# Side-chain swaps in a minibinder against a Succinatimonas acetyltransferase

The target is a GNAT family acetyltransferase from Succinatimonas, or possibly one domain of it.

Target sequence: MGITMEIAHFLYHLKRDRLLLKANIMRAELLPIPGEEKTDNYIFKTASKKEYDEAIKIYHKHCGAGVPWLIKLWNKEFERLCYIVKDEKDKIAGLAFFMFNEAEFDVNIVHELVIVIDESYRGQGLSTKLQRYCVKSLKQSTYAYISTCVGFNDIKALRSCQKAGFYILKQSAKPPSHYLICKLKAL

Starting binder, 66 residues in three helices: GLVKLAEELMKVYFKFVKGQTEEIDKKLDKLFEQIEEELKTAPREELEKAVEIFYENYVKKIRGEN

The two are predicted to dock like this:
């Protein structure tokens, strides 16, 4: 008796993961493939296929295995969702990966799920510069805001986001964090 | 039967995760419908085997018990 419900639960999750992936692909197609920018011997861009293959390894190093449907999303839409910064030696120094949360679908928000600057490149303001590049690039889209979450104790990340134009909108309980947004469009 | 449908669903779903196409989408829609119909009359033994298939493939492989 409970077994039929357990199977229905598996089917529900499979259907939901599929719908979220499809919805994210549709929404990602409305995003720009932005132009490259070179600043202070760093290159800011969205990833090519080869760059994405390197970037996803960095993501896994810092974030673990990740969610399979998100990995598939990024593997399909890296030119629109996967932002990177590279040094003059063509090494990826940092990344910012975007997606669309179901709770945010109705308010035209693109979500910055992760932003990571490799440890050996920290202390140079790269997080803020990458954030600003993402904001500038995403202003070319029809989306109204970027959202991101910053842990309550991560003061450096909070300040970096604020320098890039993010502000605290509310507190999130799961996980406990600040929920920040950055406007892409005037009212 | 239900067991064969569950096995096929997970195979097609892994293809969907790797490379989504409209053909794969249509296959998934049909498999979901067929499984839902089979659930109405499937014997206990098939239900138990199907749970094992979904646990092994969805919980362990898709949801990250890797």
């Amino acid at each position: 008796m409970g077994i039929t419900m357990e199977i229905a639960h598996f089917l529900y999750h499979l259907k939901r993961d599929r719908l979220l992936l499809k919805a994210n692909i549709m929404r990602a197609e409305l995003l720009p493939i932005p132009g490259e920018e070179k600043t202070d011997n760093y290159i800011f861009k969205t990833a090519s296929k080869k760059e994405y293959d390197e970037a996803i390894k960095i993501y896994h190093k810092h974030c673990g295995a990740g969610v399979p449907w998100l990995i598939k999303l990024w593997n399909k839409e890296f030119e629109r969702l996967c932002y990177i910064v590279k040094d003059e030696k063509d090494k990826i120094a940092g990344l910012a990966f975007f997606m669309f949360n179901e709770a945010e679908f109705d308010v035209n928000i693109v979500h910055e799920l992760v932003i990571v600057i490799d440890e050996s490149y920290r202390g140079q303001g790269l997080s803020t510069k990458l954030q600003r590049y993402c904001v500038k690039s995403l202003k070319q889209s029809t989306y109204a805001y970027i959202s991101t979450c910053v842990g309550f104790n991560d003061i450096k990340a909070l300040r970096s986001c604020q320098k890039a134009g993010f502000y605290i909108l509310k507190q999130s309980a799961k996980p406990p964090s600040h929920y920040l947004i950055c406007k892409l469009k005037a009212l | 039967g239900l067991v064969k449908l569950a096995e096929e669903l997970m195979k097609v779903y892994f293809k969907f995760v790797k490379g989504q196409t409209e053909e794969i989408d249509k296959k998934l829609d049909k498999l979901f419908e067929q499984i839902e119909e089979e659930l109405k009359t499937a014997p206990r033994e098939e239900l138990e085997k199907a749970v094992e298939i979904f646990y092994e493939n969805y919980v362990k492989k898709i949801r990250g018990e890797n």

The site runs along the target's N-terminal helix, where nonpolar Ile3, Ile7, Phe10, Leu11 and Leu14 lead into charged Lys15, Asp17, Arg18 and Lys22. It extends to a second segment around Pro68.

All structures and binding outcomes here are computed predictions, not measurements. Each round modifies the best design so far, and only swaps that improve on it are carried forward.

## Round 1: F16L, F54G, Y58R

The binder is modified through F16L, F54G and Y58R, and its predicted affinity falls. Binder Phe54 covers target Ile7, Phe10, Leu11 and Leu14, whereas glycine only grazes Phe10. Binder Arg58 keeps only target Phe10, binder Leu16 leaves target Arg18, and the pose shifts. Lost aromatic packing is a plausible cause.

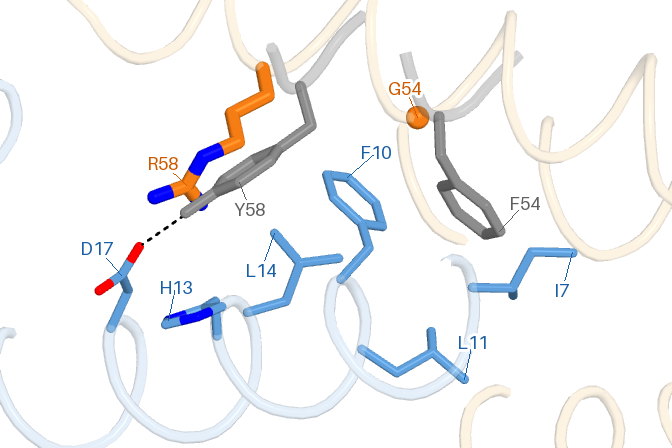
Y58R and F54G beside target Phe10, Leu14 and Asp17, with old side chains gray, new ones orange and target residues blue. The close-ups each come from a single predicted structure, whose polar contacts are dashed; the text goes by what most predictions agree on, which may be fewer bonds.

## Round 2: L28Y, E36R, Y58A

Together, L28Y, E36R and Y58A are predicted to be detrimental to binding. Reversing the charge of binder Glu36 removes its salt bridge to target Lys15. Binder Ala58 retains target Phe10 but gives up the tyrosine's contacts with His13, Leu14 and Asp17. The binder moves, although its Tyr28 still meets target Arg18.

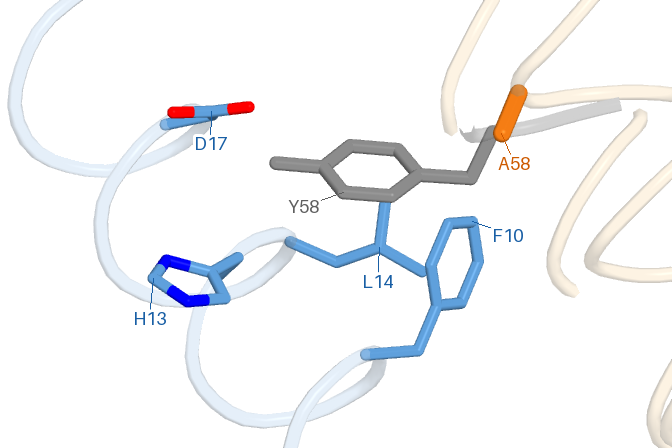
Y58A with target Phe10, His13, Leu14 and Asp17.

## Round 3: V17Q, F32E, A50Y

Much weaker binding is computed for V17Q, F32E and A50Y. The variant cannot be placed reliably, so its contacts are unknown. Binder Phe32 ordinarily rests on target Leu11, Leu14 and Lys15, a largely nonpolar patch where a carboxylate is probably costly to bury.

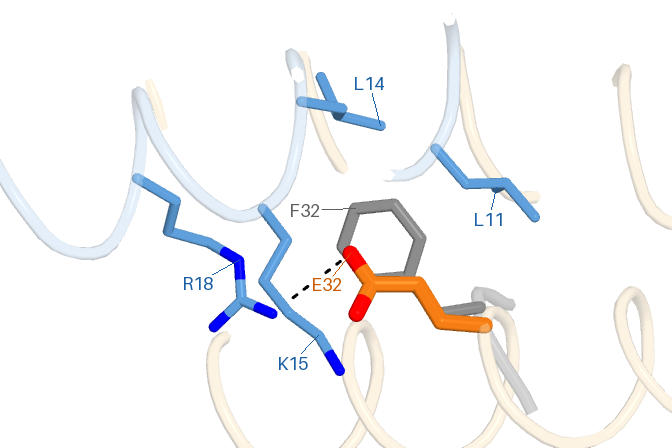
F32E with target Leu11, Leu14, Lys15 and Arg18.

## Round 4: L28W, D29Q, Y58Q

For L28W, D29Q and Y58Q, predicted affinity shows a large decline from the best design so far. No dependable pose emerges. Neutral glutamine cannot reproduce the salt bridge from binder Asp29 to target Arg18, and it is probably a poor substitute for binder Tyr58 against target Phe10 and Leu14.

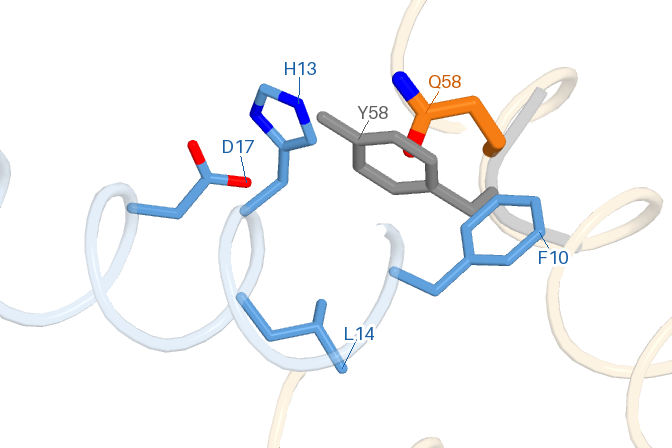
Y58Q with target Phe10, His13, Leu14 and Asp17.

## Round 5: Q20E, F32D, L47N

By the model's reckoning, the Q20E, F32D, L47N variant is a weaker binder than the best design so far. Binder Asp32 scarcely reaches target Leu11 and Lys15, and binder Asn47 loses target Ile7. The salt bridge to target Lys15 also disappears. Short polar groups seem to cover this helix poorly.

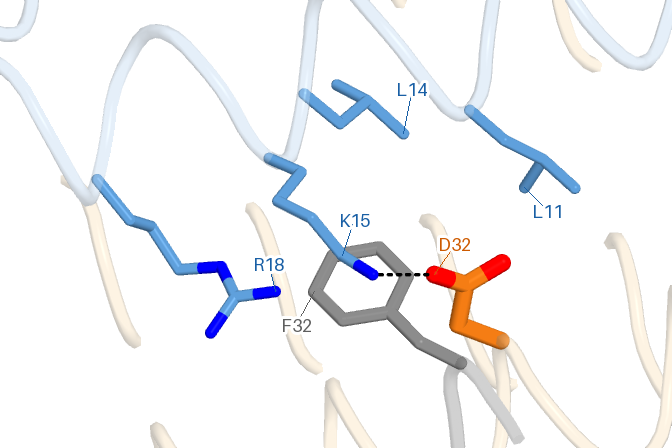
F32D with target Leu11, Leu14, Lys15 and Arg18.

## Round 6: G19D, L28Q, Y58V

With G19D, L28Q and Y58V, the binder's predicted affinity holds steady. Binder Val58 keeps target Phe10 and Leu14, while binder Gln28 adds a hydrogen bond to target Arg18. Nonpolar packing may matter more than the hydroxyl at position 58, although binder Tyr13 may compensate by taking over the hydrogen bond to target Asp17.

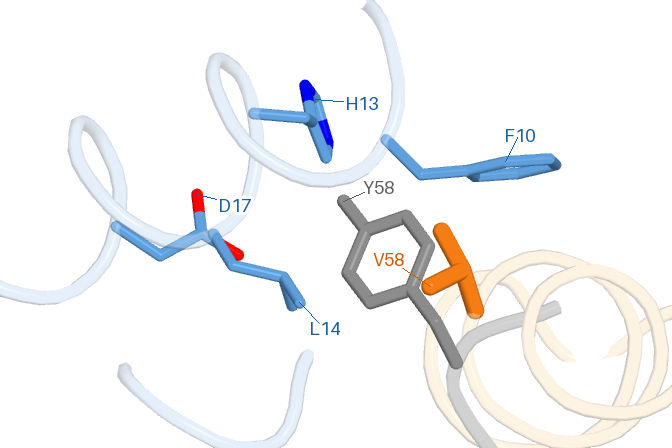
Y58V with target Phe10, His13, Leu14 and Asp17.

## Round 7: V17R, L39Y, I62V

V17R, L39Y and I62V are expected to be neutral overall for binding. Binder Tyr39 reaches beyond target Ile7 to Thr4 and Leu11, and binder Arg17 meets target Leu73. However, binder Val62 loses target Pro68, and binder Phe54 loses target Ile7 and Leu11. Gains and losses may cancel.

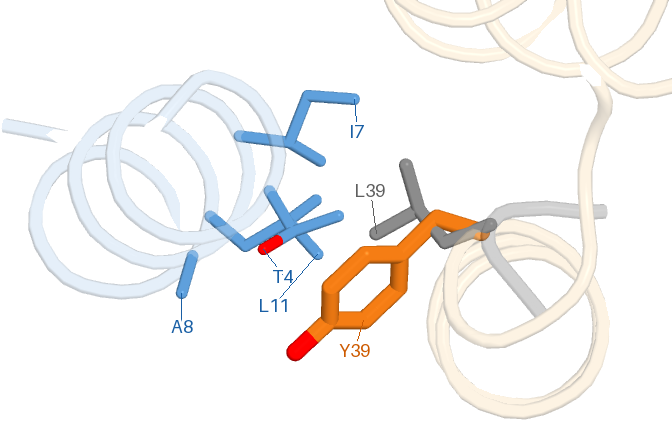
L39Y with target Thr4, Ile7, Ala8 and Leu11.

## Round 8: V51A, I62L, R63W

Tighter binding is computed for V51A, I62L and R63W, and all three are carried forward. Binder Trp63 trades the arginine's salt bridge with target Asp17 for packing against Val67 and Pro68, nonpolar partners suited to an indole ring. Binder Leu62 keeps target Pro68, and binder Ala51 exchanges target Glu6 for Ile3 while retaining Ile7. No single swap can be credited.

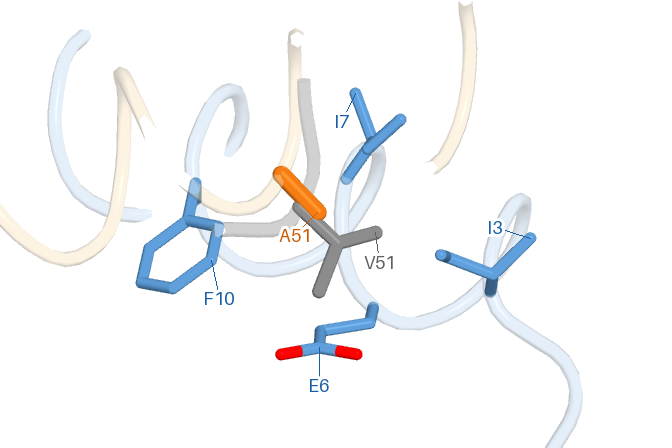
V51A with target Ile3, Glu6, Ile7 and Phe10.

## Round 9: F16L, R44L, F54L

The affinity prediction for F16L, R44L and F54L is a decline from the round 8 design. Binder Leu16 loses target Leu21 and Lys22, and binder Leu54 loses target Leu11 and Leu14, while position 44 stays marginal. Leucine preserves nonpolar character but apparently lacks the reach of the rings.

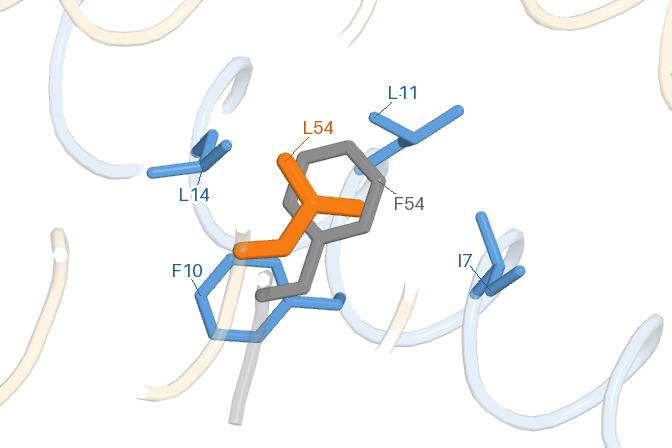
F54L with target Ile7, Phe10, Leu11 and Leu14.

## Round 10: R44W, A51F, Y58L

The model rates the R44W, A51F, Y58L variant about as good a binder as the best design so far. Binder Trp44 engages target Ile3, binder Phe51 adds target Glu6 and Phe10, and binder Leu58 holds target Phe10 and Leu14. Losses, including the hydrogen bond to target Asp17, may offset the added packing.

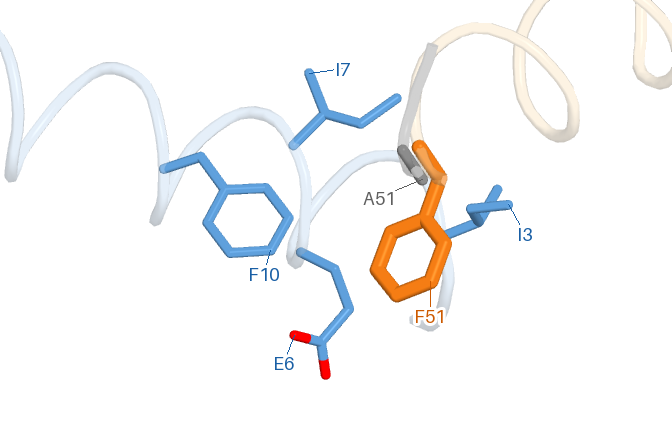
A51F with target Ile3, Glu6, Ile7 and Phe10.

## Round 11: F16N, F32E, Y58N

The binder is altered through F16N, F32E and Y58N, and its predicted affinity falls sharply. Its placement becomes uncertain. Polar groups replace aromatic rings on all three binder helices, which probably strips away much of the packing along the target helix.

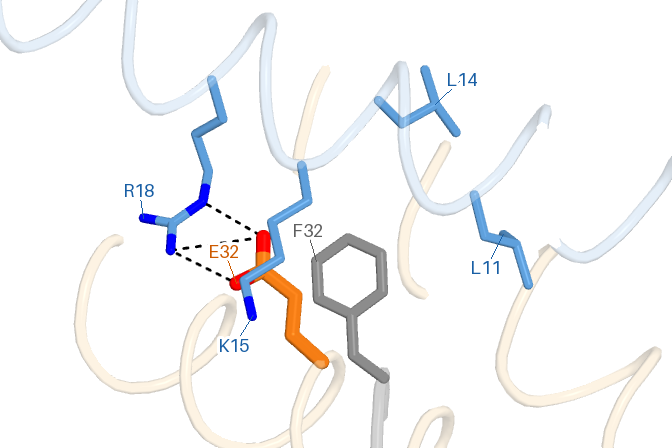
F32E with target Leu11, Leu14, Lys15 and Arg18.

## Round 12: M10F, V17L, E52D

M10F, V17L and E52D are predicted to benefit binding, and they are kept. Binder Phe10 lies against target Leu14, as the methionine does, and binder Asp52 makes no lasting contact. Binder Leu17 and Lys18 form backbone hydrogen bonds to target Lys72, and binder Leu39 gains target Thr4. A subtly better fit may be responsible.

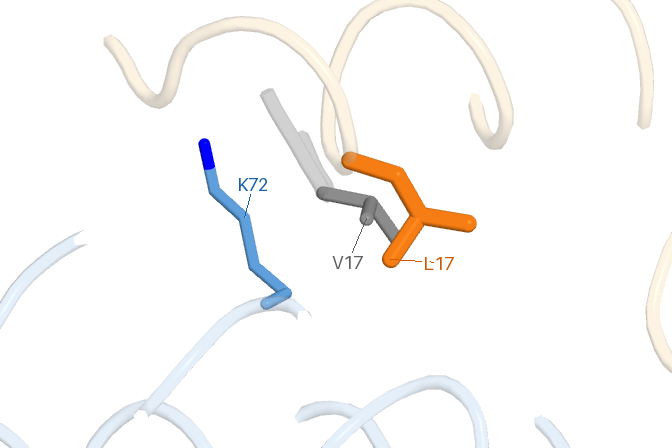
V17L with target Lys72.

## Round 13: F16E, D29Y, W63L

Weaker binding is computed for F16E, D29Y and W63L. In a shifted pose, binder Glu16 leaves target Arg18 and Leu21 to pair with Lys49. Binder Tyr29 lacks the salt bridge to target Arg18, and binder Leu63 trades packing on target Val67 and Pro68 for a backbone hydrogen bond with Gly66. The new polar contacts apparently do not repay these losses.

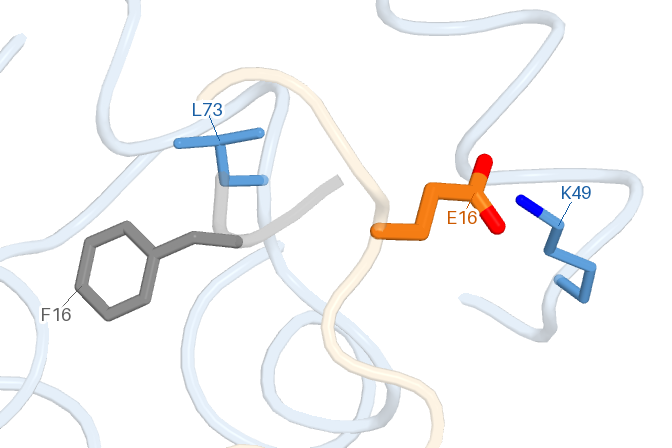
F16E with target Lys49 and Leu73, the old binder laid onto the new pose.

## Round 14: L39R, F54L

For L39R and F54L, modelled affinity declines from the best design so far. Binder Leu54 again misses target Leu11 and Leu14, while binder Arg39 contacts target Ile7 and Ala8. The backbone bonds to target Lys72 also vanish. The parallel with round 9 points to F54L without isolating it.

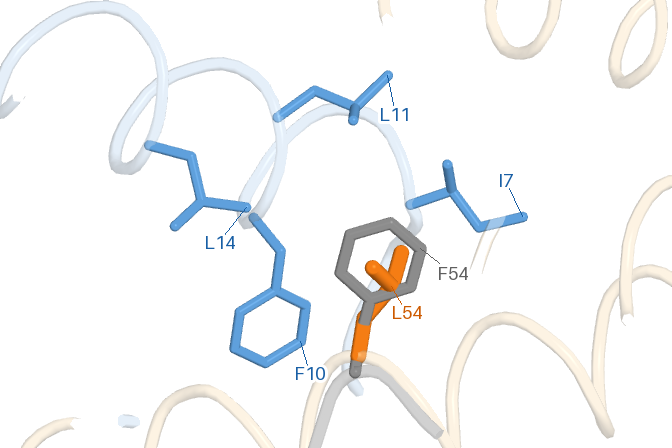
F54L with target Ile7, Phe10, Leu11 and Leu14.

## Round 15: L9K, L17F, D25T

By the model's reckoning, the L9K, L17F, D25T variant is a far weaker binder. No trustworthy complex is obtained. Threonine cannot replace the salt bridges from binder Asp25 to target Arg18 and Lys22, and binder Lys9 may bring an unwelcome charge near target Leu11 and Leu14.

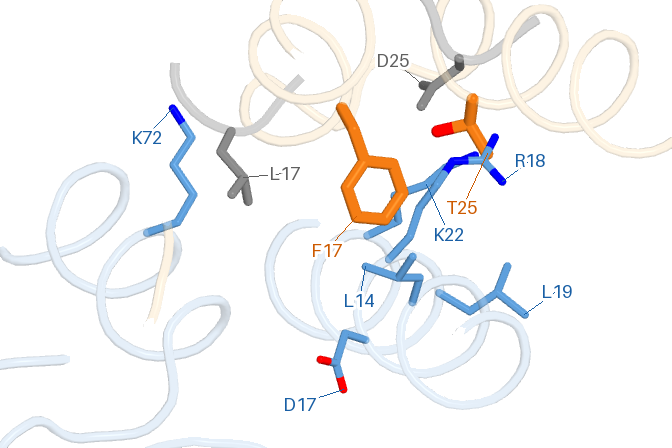
L17F and D25T with target Arg18, Lys22 and Lys72, the variant laid onto the earlier design's pose.

## Round 16: F16D, D29L, I35W

With F16D, D29L and I35W, predicted affinity drops steeply. The binding mode is unresolved, but target Arg18 stands to lose both the ring of binder Phe16 and the charge of binder Asp29. Binder Trp35 might also crowd target Leu11.

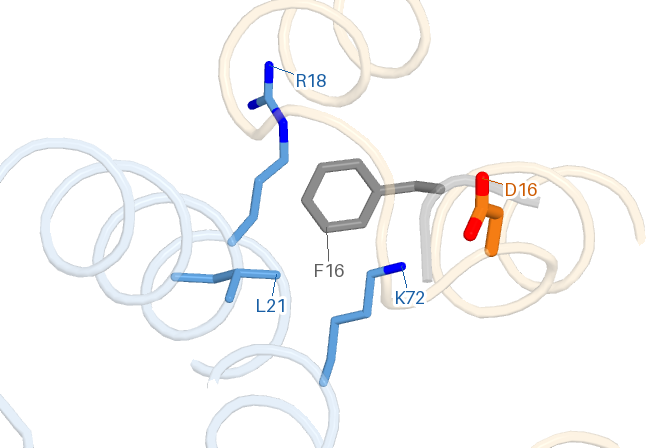
F16D with target Arg18, Leu21 and Lys72, the variant laid onto the earlier design's pose.

## Round 17: G19K, E33D

G19K and E33D are expected to be beneficial for binding, and both are retained. Neither new residue touches the target consistently. Binder Leu17 now packs against target Lys72 and binder Gln20 against target Ile25, while the backbone bonds to target Lys72 and the contact of binder Phe16 with target Leu21 lapse. These contacts do not clearly explain the gain.

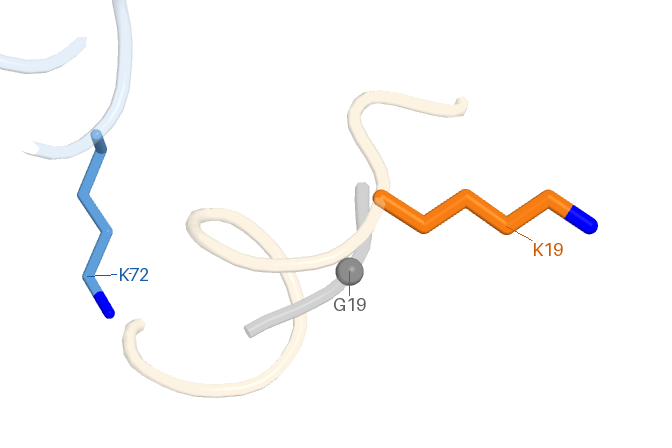
G19K with target Lys72.

## Round 18: F10G, R44P, A50S

Much weaker binding is computed for F10G, R44P and A50S. Target Leu14 loses contact with both binder position 10 and binder Phe54, whereas binder positions 44 and 50 are peripheral to begin with. Uncovering that leucine may be costly, and glycine and proline could also destabilize the binder's helices.

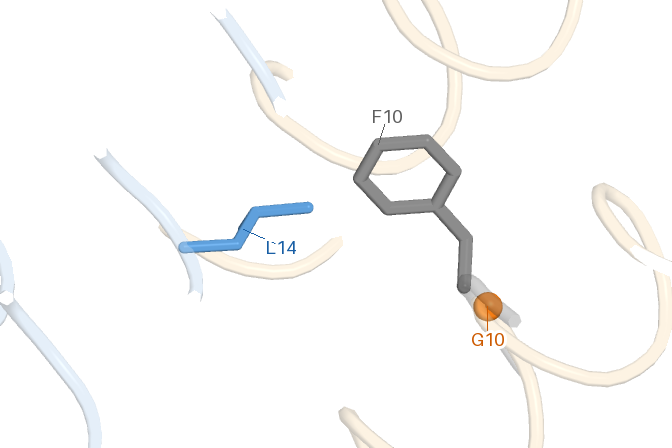
F10G with target Leu14.

## M10F, V17L, G19K, E33D, V51A, E52D, I62L and R63W combined

The best design overall unites the swaps of rounds 8, 12 and 17. It has a confidently modelled interface and is predicted to bind far better than the start.

Final sequence: GLVKLAEELFKVYFKFLKKQTEEIDKKLDKLFDQIEEELKTAPREELEKAADIFYENYVKKLWGEN

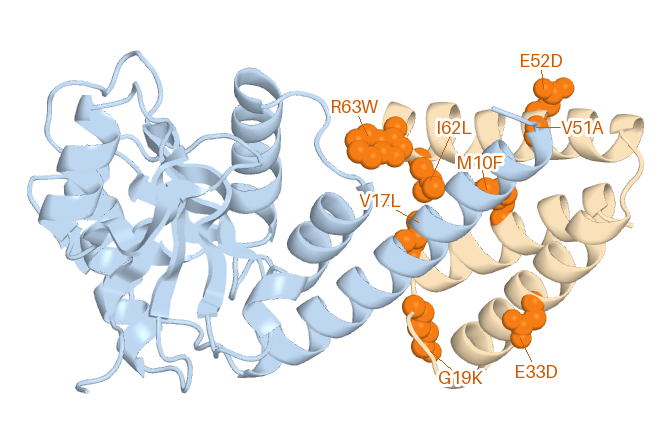
The final complex, with the target pale blue, the binder pale orange and side chains that differ from the start as orange spheres.

The predictions favor broad nonpolar cover of the target helix, though every positional preference is inferred from grouped swaps. Binder Phe32 and Phe54 span the stretch from target Ile7 to Leu14, binder Phe10 and Tyr13 also meet target Leu14, and binder Phe16 lies against target Arg18 and Lys22. Binder position 58 appears to accept tyrosine, valine or leucine, each of which reaches both target Phe10 and Leu14.

Around this core, the predictions favor acidic residues at binder positions 25, 29 and 36, facing the target's Lys15, Arg18 and Lys22. They also favor a combination that sets binder Leu62 and Trp63 near target Pro68, with alanine sufficient at binder position 51.

Changes to avoid, on these predictions, are shrinking the binder's interface phenylalanines, making positions 16, 32 or 58 strongly polar, and removing the acidic partners. Extra bulk at binder positions 39, 44 and 51 brings no computed gain in the combinations tried.